# Designing a minibinder for the strand edge of a MIP18 family-like protein

The target, a MIP18 family-like domain-containing protein from Spirochaetales, offers a surface built around an exposed β-strand, with a helix and several loops alongside. An 84-residue minibinder covers this surface. All structures and outcomes here come from computer prediction, and no binding has been tested in the laboratory.

Target sequence: MGQITQEMADKFEAILKRVKEPETELSVSELNLVKRISYSETEKKFIIYMDIAKPRFPCLTCGVVTEQIRNTIERRLREEFIKEFPGYEVETV

Starting binder: NEPEEFNDVEYSRYEFPLPNGEILIIRIASYLEDGEWYLDIYVIVYDPRGRRRRRYRVRLRRRRPLSEEEEEEIVREVLREFLQ

Predicted structure:
């Protein structure tokens, strides 16, 4: 199970690196926009927790994301997760 | 504390640019395996210009998953080690 969790983390990070914020072209990974991913293999569901409204830690880019940009990023994240994990439900919060 | 009981794994991630230009990555995975809770903490440092990676891993057994407050304290402690 720990080995599988590490493989899953690598897949998550690959997605986070390829999803870009449309104004800056910086990745969701670089902008630190996702704080938590919760999932169940049994329930076939992901919950992606965004870190935008109240950043947990100081960062130079945390205040530049508008609601329209956030909605675009969340949709792109959901799309990429569905491609990587077919059959899963994906929710961003 | 949350009513969501479908989660098998909680994965938290943090990425911090360091003053020297390196990037500090902290990955925390909390999962249930064979009736026991486990916590994997990875601390990774790389140079984005040269793609250098160092990786440290700690795996702990726990009676329950970390609270958000406990997790943030761990992250602050790790970050403090690299900002000295």
């Amino acid at each position: 199970m720990g080995q599988i969790t590490q493989e899953m983390a690598d897949k998550f990070e690959a997605i986070l690196k390829r999803v870009k914020e449309p104004e800056t072209e910086l990745s969701v990974s670089e902008l630190n926009l996702v704080k938590r991913i919760s999932y169940s293999e049994t329930e076939k569901k992901f919950i992606i927790y965004m870190d935008i409204a109240k950043p947990r830690f100081p960062c130079l880019t945390c205040g530049v994301v508008t609601e329209q940009i956030r909605n675009t990023i969340e949709r792109r994240l959901r799309e990429e997760f569905i491609k990587e994990f077919p059959g899963y439900e994906v929710e961003t919060v | 504390n949350e009513p969501e009981e479908f989660n098998d794994v909680e994965y938290s991630r943090y990425e911090f640019p360091l003053p020297n230009g390196e990037i500090l990555i902290i990955r925390i995975a909390s999962y249930l395996e064979d009736g026991e809770w486990y916590l994997d903490i990875y601390v990774i440092v790389y140079d984005p210009r040269g793609r250098r990676r160092r990786r440290y891993r700690v795996r702990l057994r726990r009676r329950r998953p970390l609270s958000e407050e406990e997790e943030e304290e761990i992250v602050r402690e790790v970050l403090r080690e690299f900002l000295q």

At the start, the binder's first strand pairs with the target's through backbone hydrogen bonds to target Lys35, Ile37 and Tyr39. Its second and third strands face the target's N-terminal region, and its helix reaches target Arg36 and Phe57. Every change below is in the binder, and each variant is made from the running best and compared with it.

## The paired strand and its neighbours

The first variant combines Asp8Glu and Ser12Ala in the first strand with Glu71Ala in the helix, and is far inferior by the score. In the starting design, Asp8 hydrogen-bonds to target Tyr39, Ser40 and Glu41, while Ser12 and Glu71 both hold target Arg36. The alanines cannot make those side-chain bonds, which may matter, but the variant has no reliable pose to inspect.

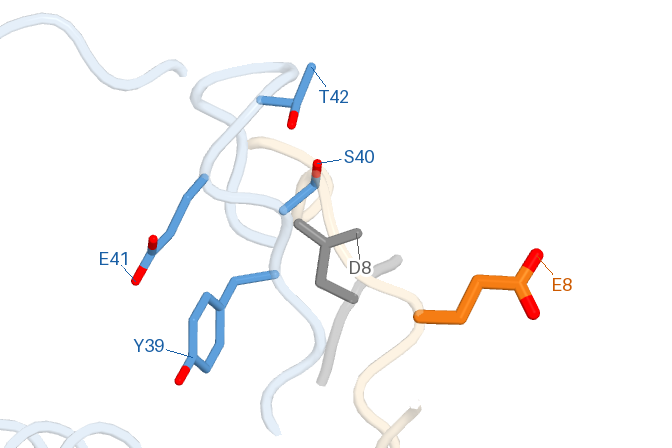
Asp8Glu laid onto the earlier pose near target Tyr39, Ser40 and Glu41, with the old side chain gray, the new one orange and target residues blue. Throughout, dashed lines are the polar contacts of just the one model drawn; the text counts only contacts that most of the models share.

Ala29Ile, in the second strand, is inferior by the score. Alanine only grazes target Thr5, whereas isoleucine rests against it. However, binder Arg13 loses its contact with target Leu16 and its hydrogen bonds to target Ser29 and Asn32, so the local gain may come at a cost elsewhere.

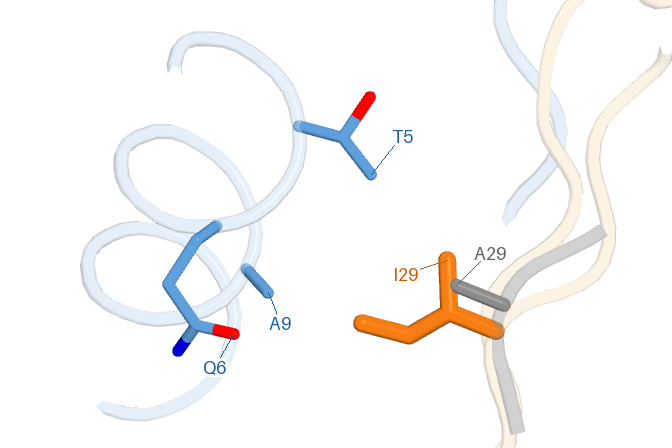
Ala29Ile beside target Thr5, Gln6 and Ala9.

Glu10Asp in the first strand, with Glu71Ile and Glu72Val in the helix, gives a markedly inferior score. Asp10 keeps the hydrogen bond to target Ser38 and takes up a salt bridge with target Arg36, which position 71 gives up. Val72 settles against target Arg56 and Phe57. Meanwhile binder Tyr11 loses its packing against target Ile37, and binder Arg13 against target Leu16. No single change can be blamed.

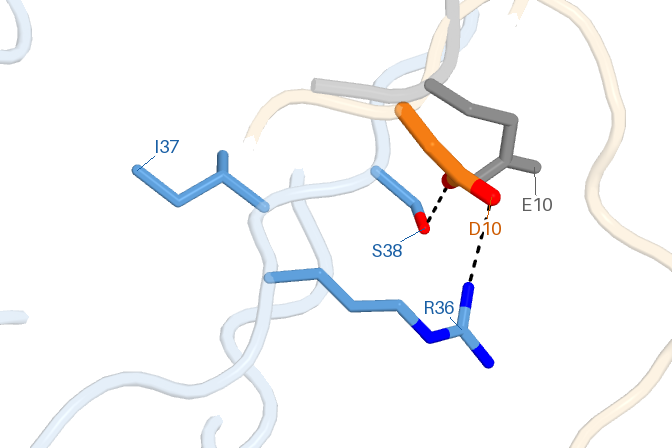
Glu10Asp near target Arg36, Ile37 and Ser38.

By the score, Glu15Leu in the first strand is inferior. Glutamate hydrogen-bonds to target Ser29 and, through its backbone, to target Asn32; leucine merely lies against Asn32. Nonpolar contact seems a poor exchange for hydrogen bonds on this polar patch.

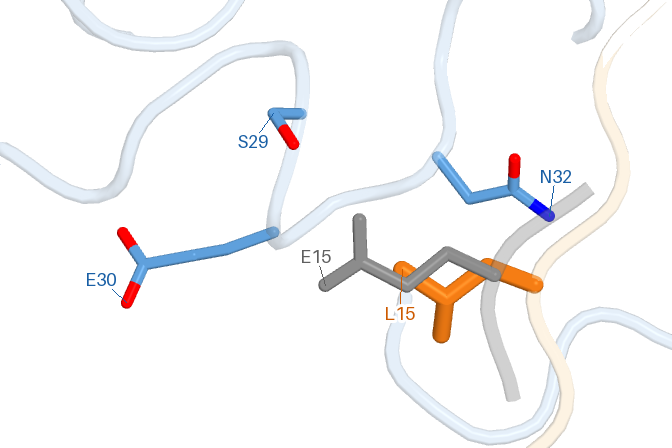
Glu15Leu beside target Ser29, Glu30 and Asn32.

Glu15Asp, Arg27Met and Asp40Leu, one in each of the first three strands, together prove far inferior. Shortening Glu15 could put target Ser29 out of reach, and methionine cannot reproduce the salt bridge from Arg27 to target Asp10. Asp40 had only brushed target Gly2. With no dependable pose, these remain possible explanations.

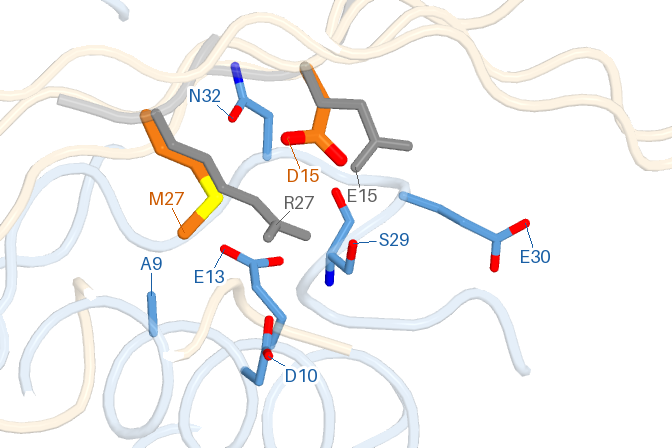
Glu15Asp and Arg27Met laid onto the earlier pose, near target Asp10, Glu13, Ser29 and Asn32.

Val9Ser, in the first strand, scores as inferior. Serine keeps the backbone pairing with target Tyr39 but trades valine's packing on that residue for hydrogen bonds to the backbone of target Gly2 and Ile4. Binder Arg13 loses its pairing with target Lys35, and binder Tyr42 lets go of target Gln6. These losses may outweigh the new bonds in this setting.

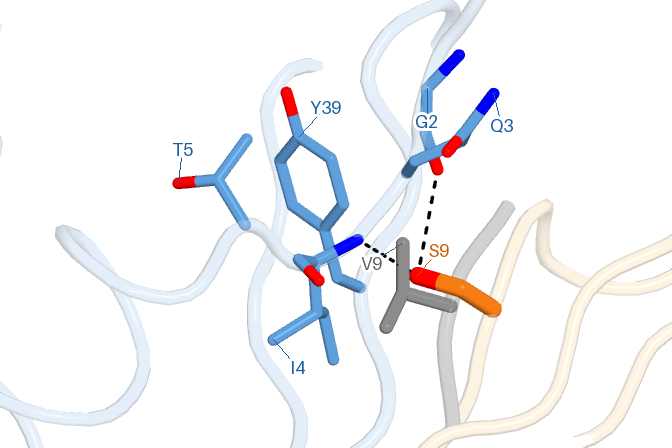
Val9Ser among target Gly2, Ile4 and Tyr39.

## The helix and the strand edge

Glu72Ile, in the helix, is superior by the score and becomes the running best. Glutamate made only glancing contact with target Arg56 and Phe57. Isoleucine packs against Phe57, joining binder Tyr14, Phe16, Val75 and Arg76, although binder Arg27 loses its contact with target Glu13. An aromatic ring plausibly prefers a hydrocarbon neighbour to a carboxylate. Valine also reached this ring earlier, but two accompanying changes obscured its effect.

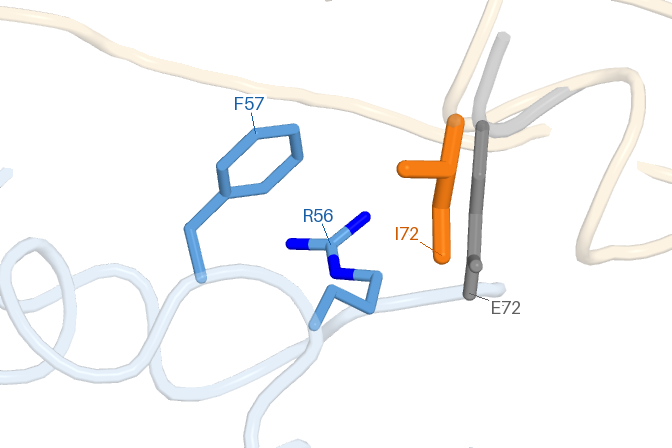
Glu72Ile beside target Arg56 and Phe57.

Combining Asp8Ile, Val9Ser and Glu15Leu in the first strand makes the score far inferior. These positions had held target Tyr39 to Glu41 at one end of the strand and target Asn32 at the other. The variant cannot be placed with confidence, and two of its changes have already fared poorly alone.

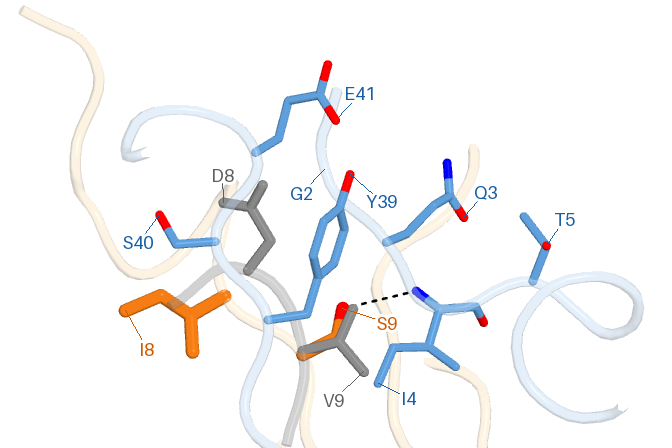
Val9Ser and Asp8Ile near target Ile4, Tyr39, Ser40 and Glu41.

Asp8Ile by itself is also far inferior, so this change is enough for a large setback. Aspartate pairs with target Tyr39, lies against target Ser40 and hydrogen-bonds to the backbone of target Glu41. Again no trustworthy pose emerges, but a branched, nonpolar side chain probably suits this polar end of the strand badly.

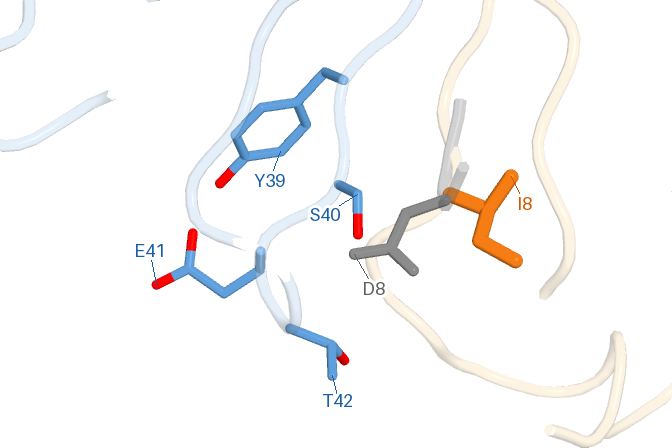
Asp8Ile near target Tyr39, Ser40 and Glu41.

A much inferior score follows Val9Trp, Tyr14His and Glu15Asp, all in the first strand. Tryptophan extends valine's contact with target Tyr39 to target Ile4, Met8 and Phe12. His14 keeps target Phe57 but loses target Arg56, and Asp15 touches target Asn32 without the former hydrogen bond. The pose shifts, and binder Phe6 leaves target Ser40, Lys45 and Ile47. More contact at one position does not ensure a better overall fit.

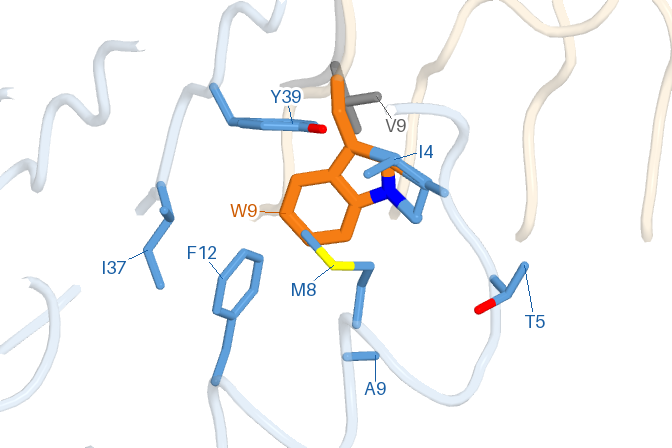
Val9Trp among target Ile4, Met8, Phe12 and Tyr39.

The variant carrying Asn1Tyr at the N-terminus, Tyr14Trp in the first strand and Arg76Ile in the helix is inferior by a wide margin. Asn1 had no lasting contact, but Tyr14 and Arg76 both lay against target Phe57. Reshaping two of the ring's neighbours might disturb that cluster, though the pose is too uncertain to tell.

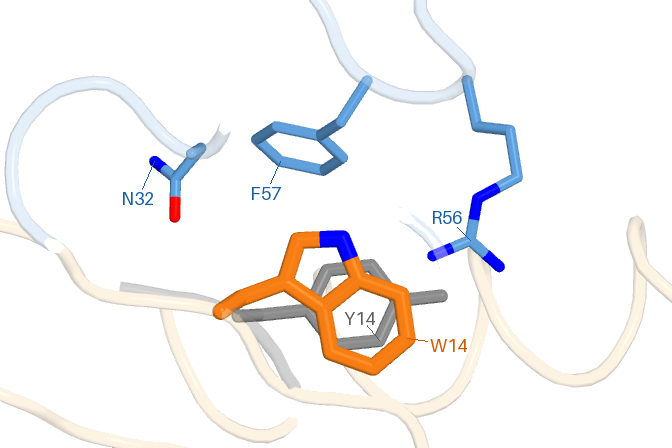
Tyr14Trp near target Asn32, Arg56 and Phe57.

Glu10Val and Phe16Val in the first strand, plus Glu68Asp in the helix, score as far inferior. In the running best, Glu10 forms a salt bridge with target Arg36 and a hydrogen bond with target Ser38, and Phe16 covers target Phe57 and Leu60. Valine offers neither the charge nor the reach. Glu68 only skimmed target Lys35 and Arg56. No convincing pose is found, and the three effects cannot be separated.

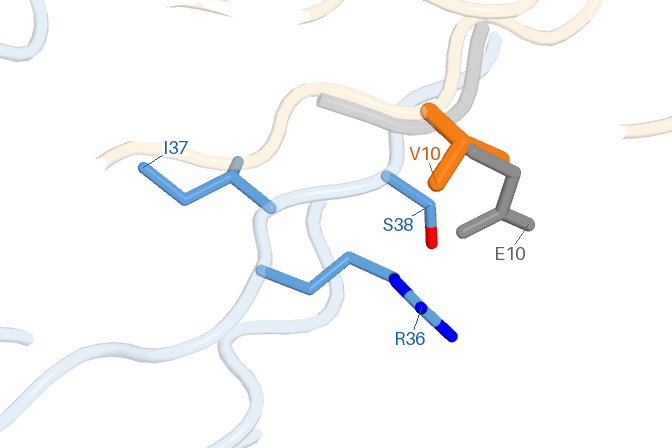
Glu10Val near target Arg36, Ile37 and Ser38.

## The target's N-terminal region and the adjoining loop

Ala29Ile, now on the design carrying Ile72, is far inferior by the score. Position 29 exchanges target Met1 for Thr5, and binder Arg13 loses its packing against target Leu16 and Ser29. Both times that this change comes alone, Arg13 leaves Leu16, which suggests that the added bulk unsettles the first strand in these designs.

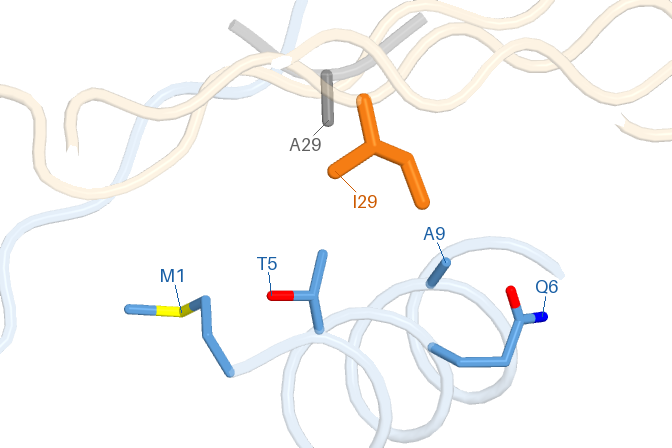
Ala29Ile near target Met1, Thr5, Gln6 and Ala9.

With Tyr11Lys, Tyr14Lys and Phe16Met, the score is greatly inferior. Three aromatic rings leave the first strand at once. Tyr11 had packed against target Ala9, Phe12 and Ile37 and hydrogen-bonded to target Glu13, while the other two flanked target Phe57. Flexible side chains probably replace these flat surfaces poorly, although there is no reliable pose to confirm it.

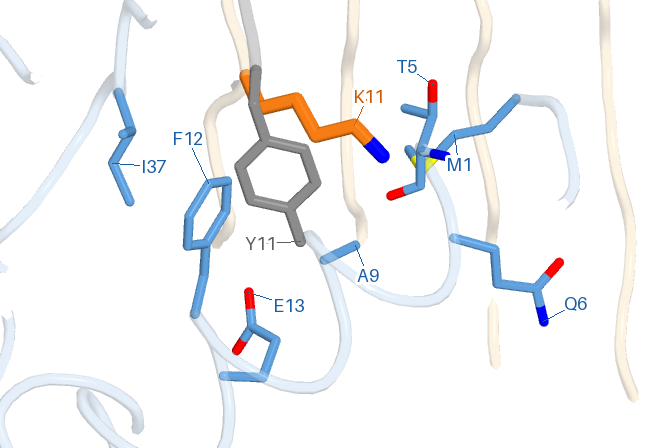
Tyr11Lys laid onto the earlier pose, near target Ala9, Phe12, Glu13 and Ile37.

Val9Ser and Ala29Ile, joined by Tyr31Phe in the second strand, are superior by the score, and all three are carried forward. Ser9 gives up packing on target Tyr39 but keeps the backbone pairing, lies against target Gln3 and Ile4, and hydrogen-bonds to the Ile4 backbone. Ile29 moves from alanine's partner, target Met1, to Ile4. Phe31 meets target Gln3, where tyrosine had no persistent contact.

Two of these changes were inferior alone. The trio may jointly accommodate the target's flexible N-terminus, but Tyr31Phe is never tested separately and cannot be given the credit.

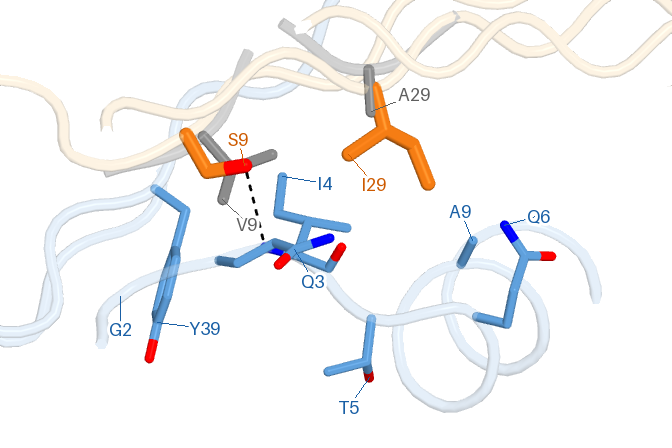
Val9Ser and Ala29Ile near target Gln3, Ile4 and Tyr39.

Asp8Glu and Phe16Arg in the first strand, with Tyr42Arg in the third, give an inferior score. Glu8 loses aspartate's hydrogen bonds and hardly reaches target Tyr39. Arg16 abandons target Phe57, and Arg42 touches target Gln6 without tyrosine's hydrogen bond. Binder Arg13 also loses its pairing with target Lys35. Any of these losses could contribute.

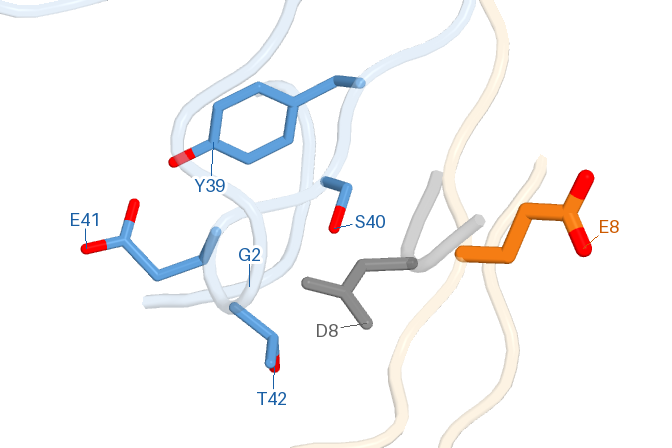
Asp8Glu near target Tyr39, Ser40 and Glu41.

Asn7Asp, in the loop before the first strand, together with Ile25His and Arg27Tyr in the second strand, is superior by the score and is kept. Where Asn7 touched target Ser38, Asp7 lies along target Ser40 to Thr42 and hydrogen-bonds to Thr42. His25 hydrogen-bonds to target Glu13, whereas isoleucine had no stable partner. Tyr27 replaces the salt bridge to target Asp10 with a hydrogen bond to target Gln6. Binder Asp8 loses its bonds to target Tyr39 and Glu41, so Asp7 may take over the anchoring of this end. The gain belongs to the three changes as a group.

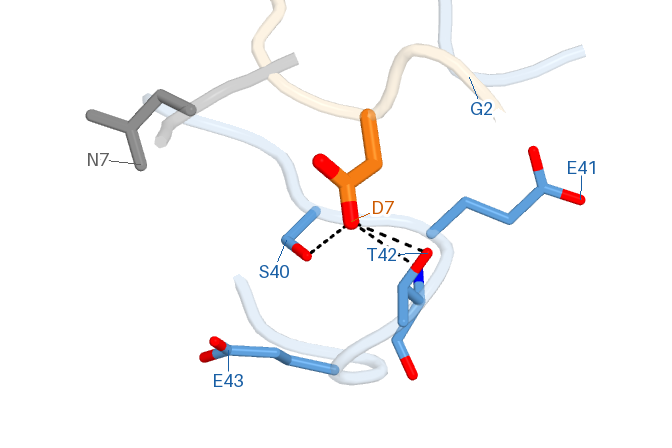
Asn7Asp near target Ser40, Glu41 and Thr42, with the old binder laid onto the new pose.

## What the target wants from a binder

This last variant is the best overall, far superior to the start by the score and with a confidently predicted interface. It carries Asn7Asp, Val9Ser, Ile25His, Arg27Tyr, Ala29Ile, Tyr31Phe and Glu72Ile.

Final binder: NEPEEFDDSEYSRYEFPLPNGEILHIYIISFLEDGEWYLDIYVIVYDPRGRRRRRYRVRLRRRRPLSEEEEIEIVREVLREFLQ

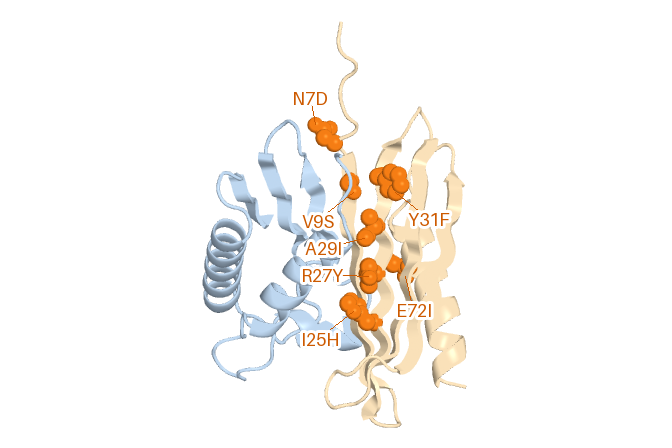
The final complex, with the target pale blue, the binder pale orange and side chains that differ from the start as orange spheres.

The predictions favor a binder strand whose positions 9, 11 and 13 pair with target Tyr39, Ile37 and Lys35. Along it, binder Tyr11 supplies a ring for target Ala9 and Phe12, binder Arg13 spans target Glu13, Leu16 and Ser29, and binder Glu10 meets target Arg36, helped by Glu68 from the helix. Around target Phe57, they favor aromatic residues at binder positions 14 and 16 and nonpolar ones at 72 and 75. Ile72 is the only improvement shown by a single change.

At the margins, the favored changes come in sets: binder Ser9, Ile29 and Phe31 around target Gln3 and Ile4, and binder Asp7, His25 and Tyr27 hydrogen-bonding to target Thr42, Glu13 and Gln6.

The predictions argue against nonpolar replacements for binder Asp8 or Glu15, and against introducing Ser9 or Ile29 alone. Less directly, they discourage stripping the first strand of its aromatic rings, or adding bulk that wins a local contact while loosening the rest of the interface.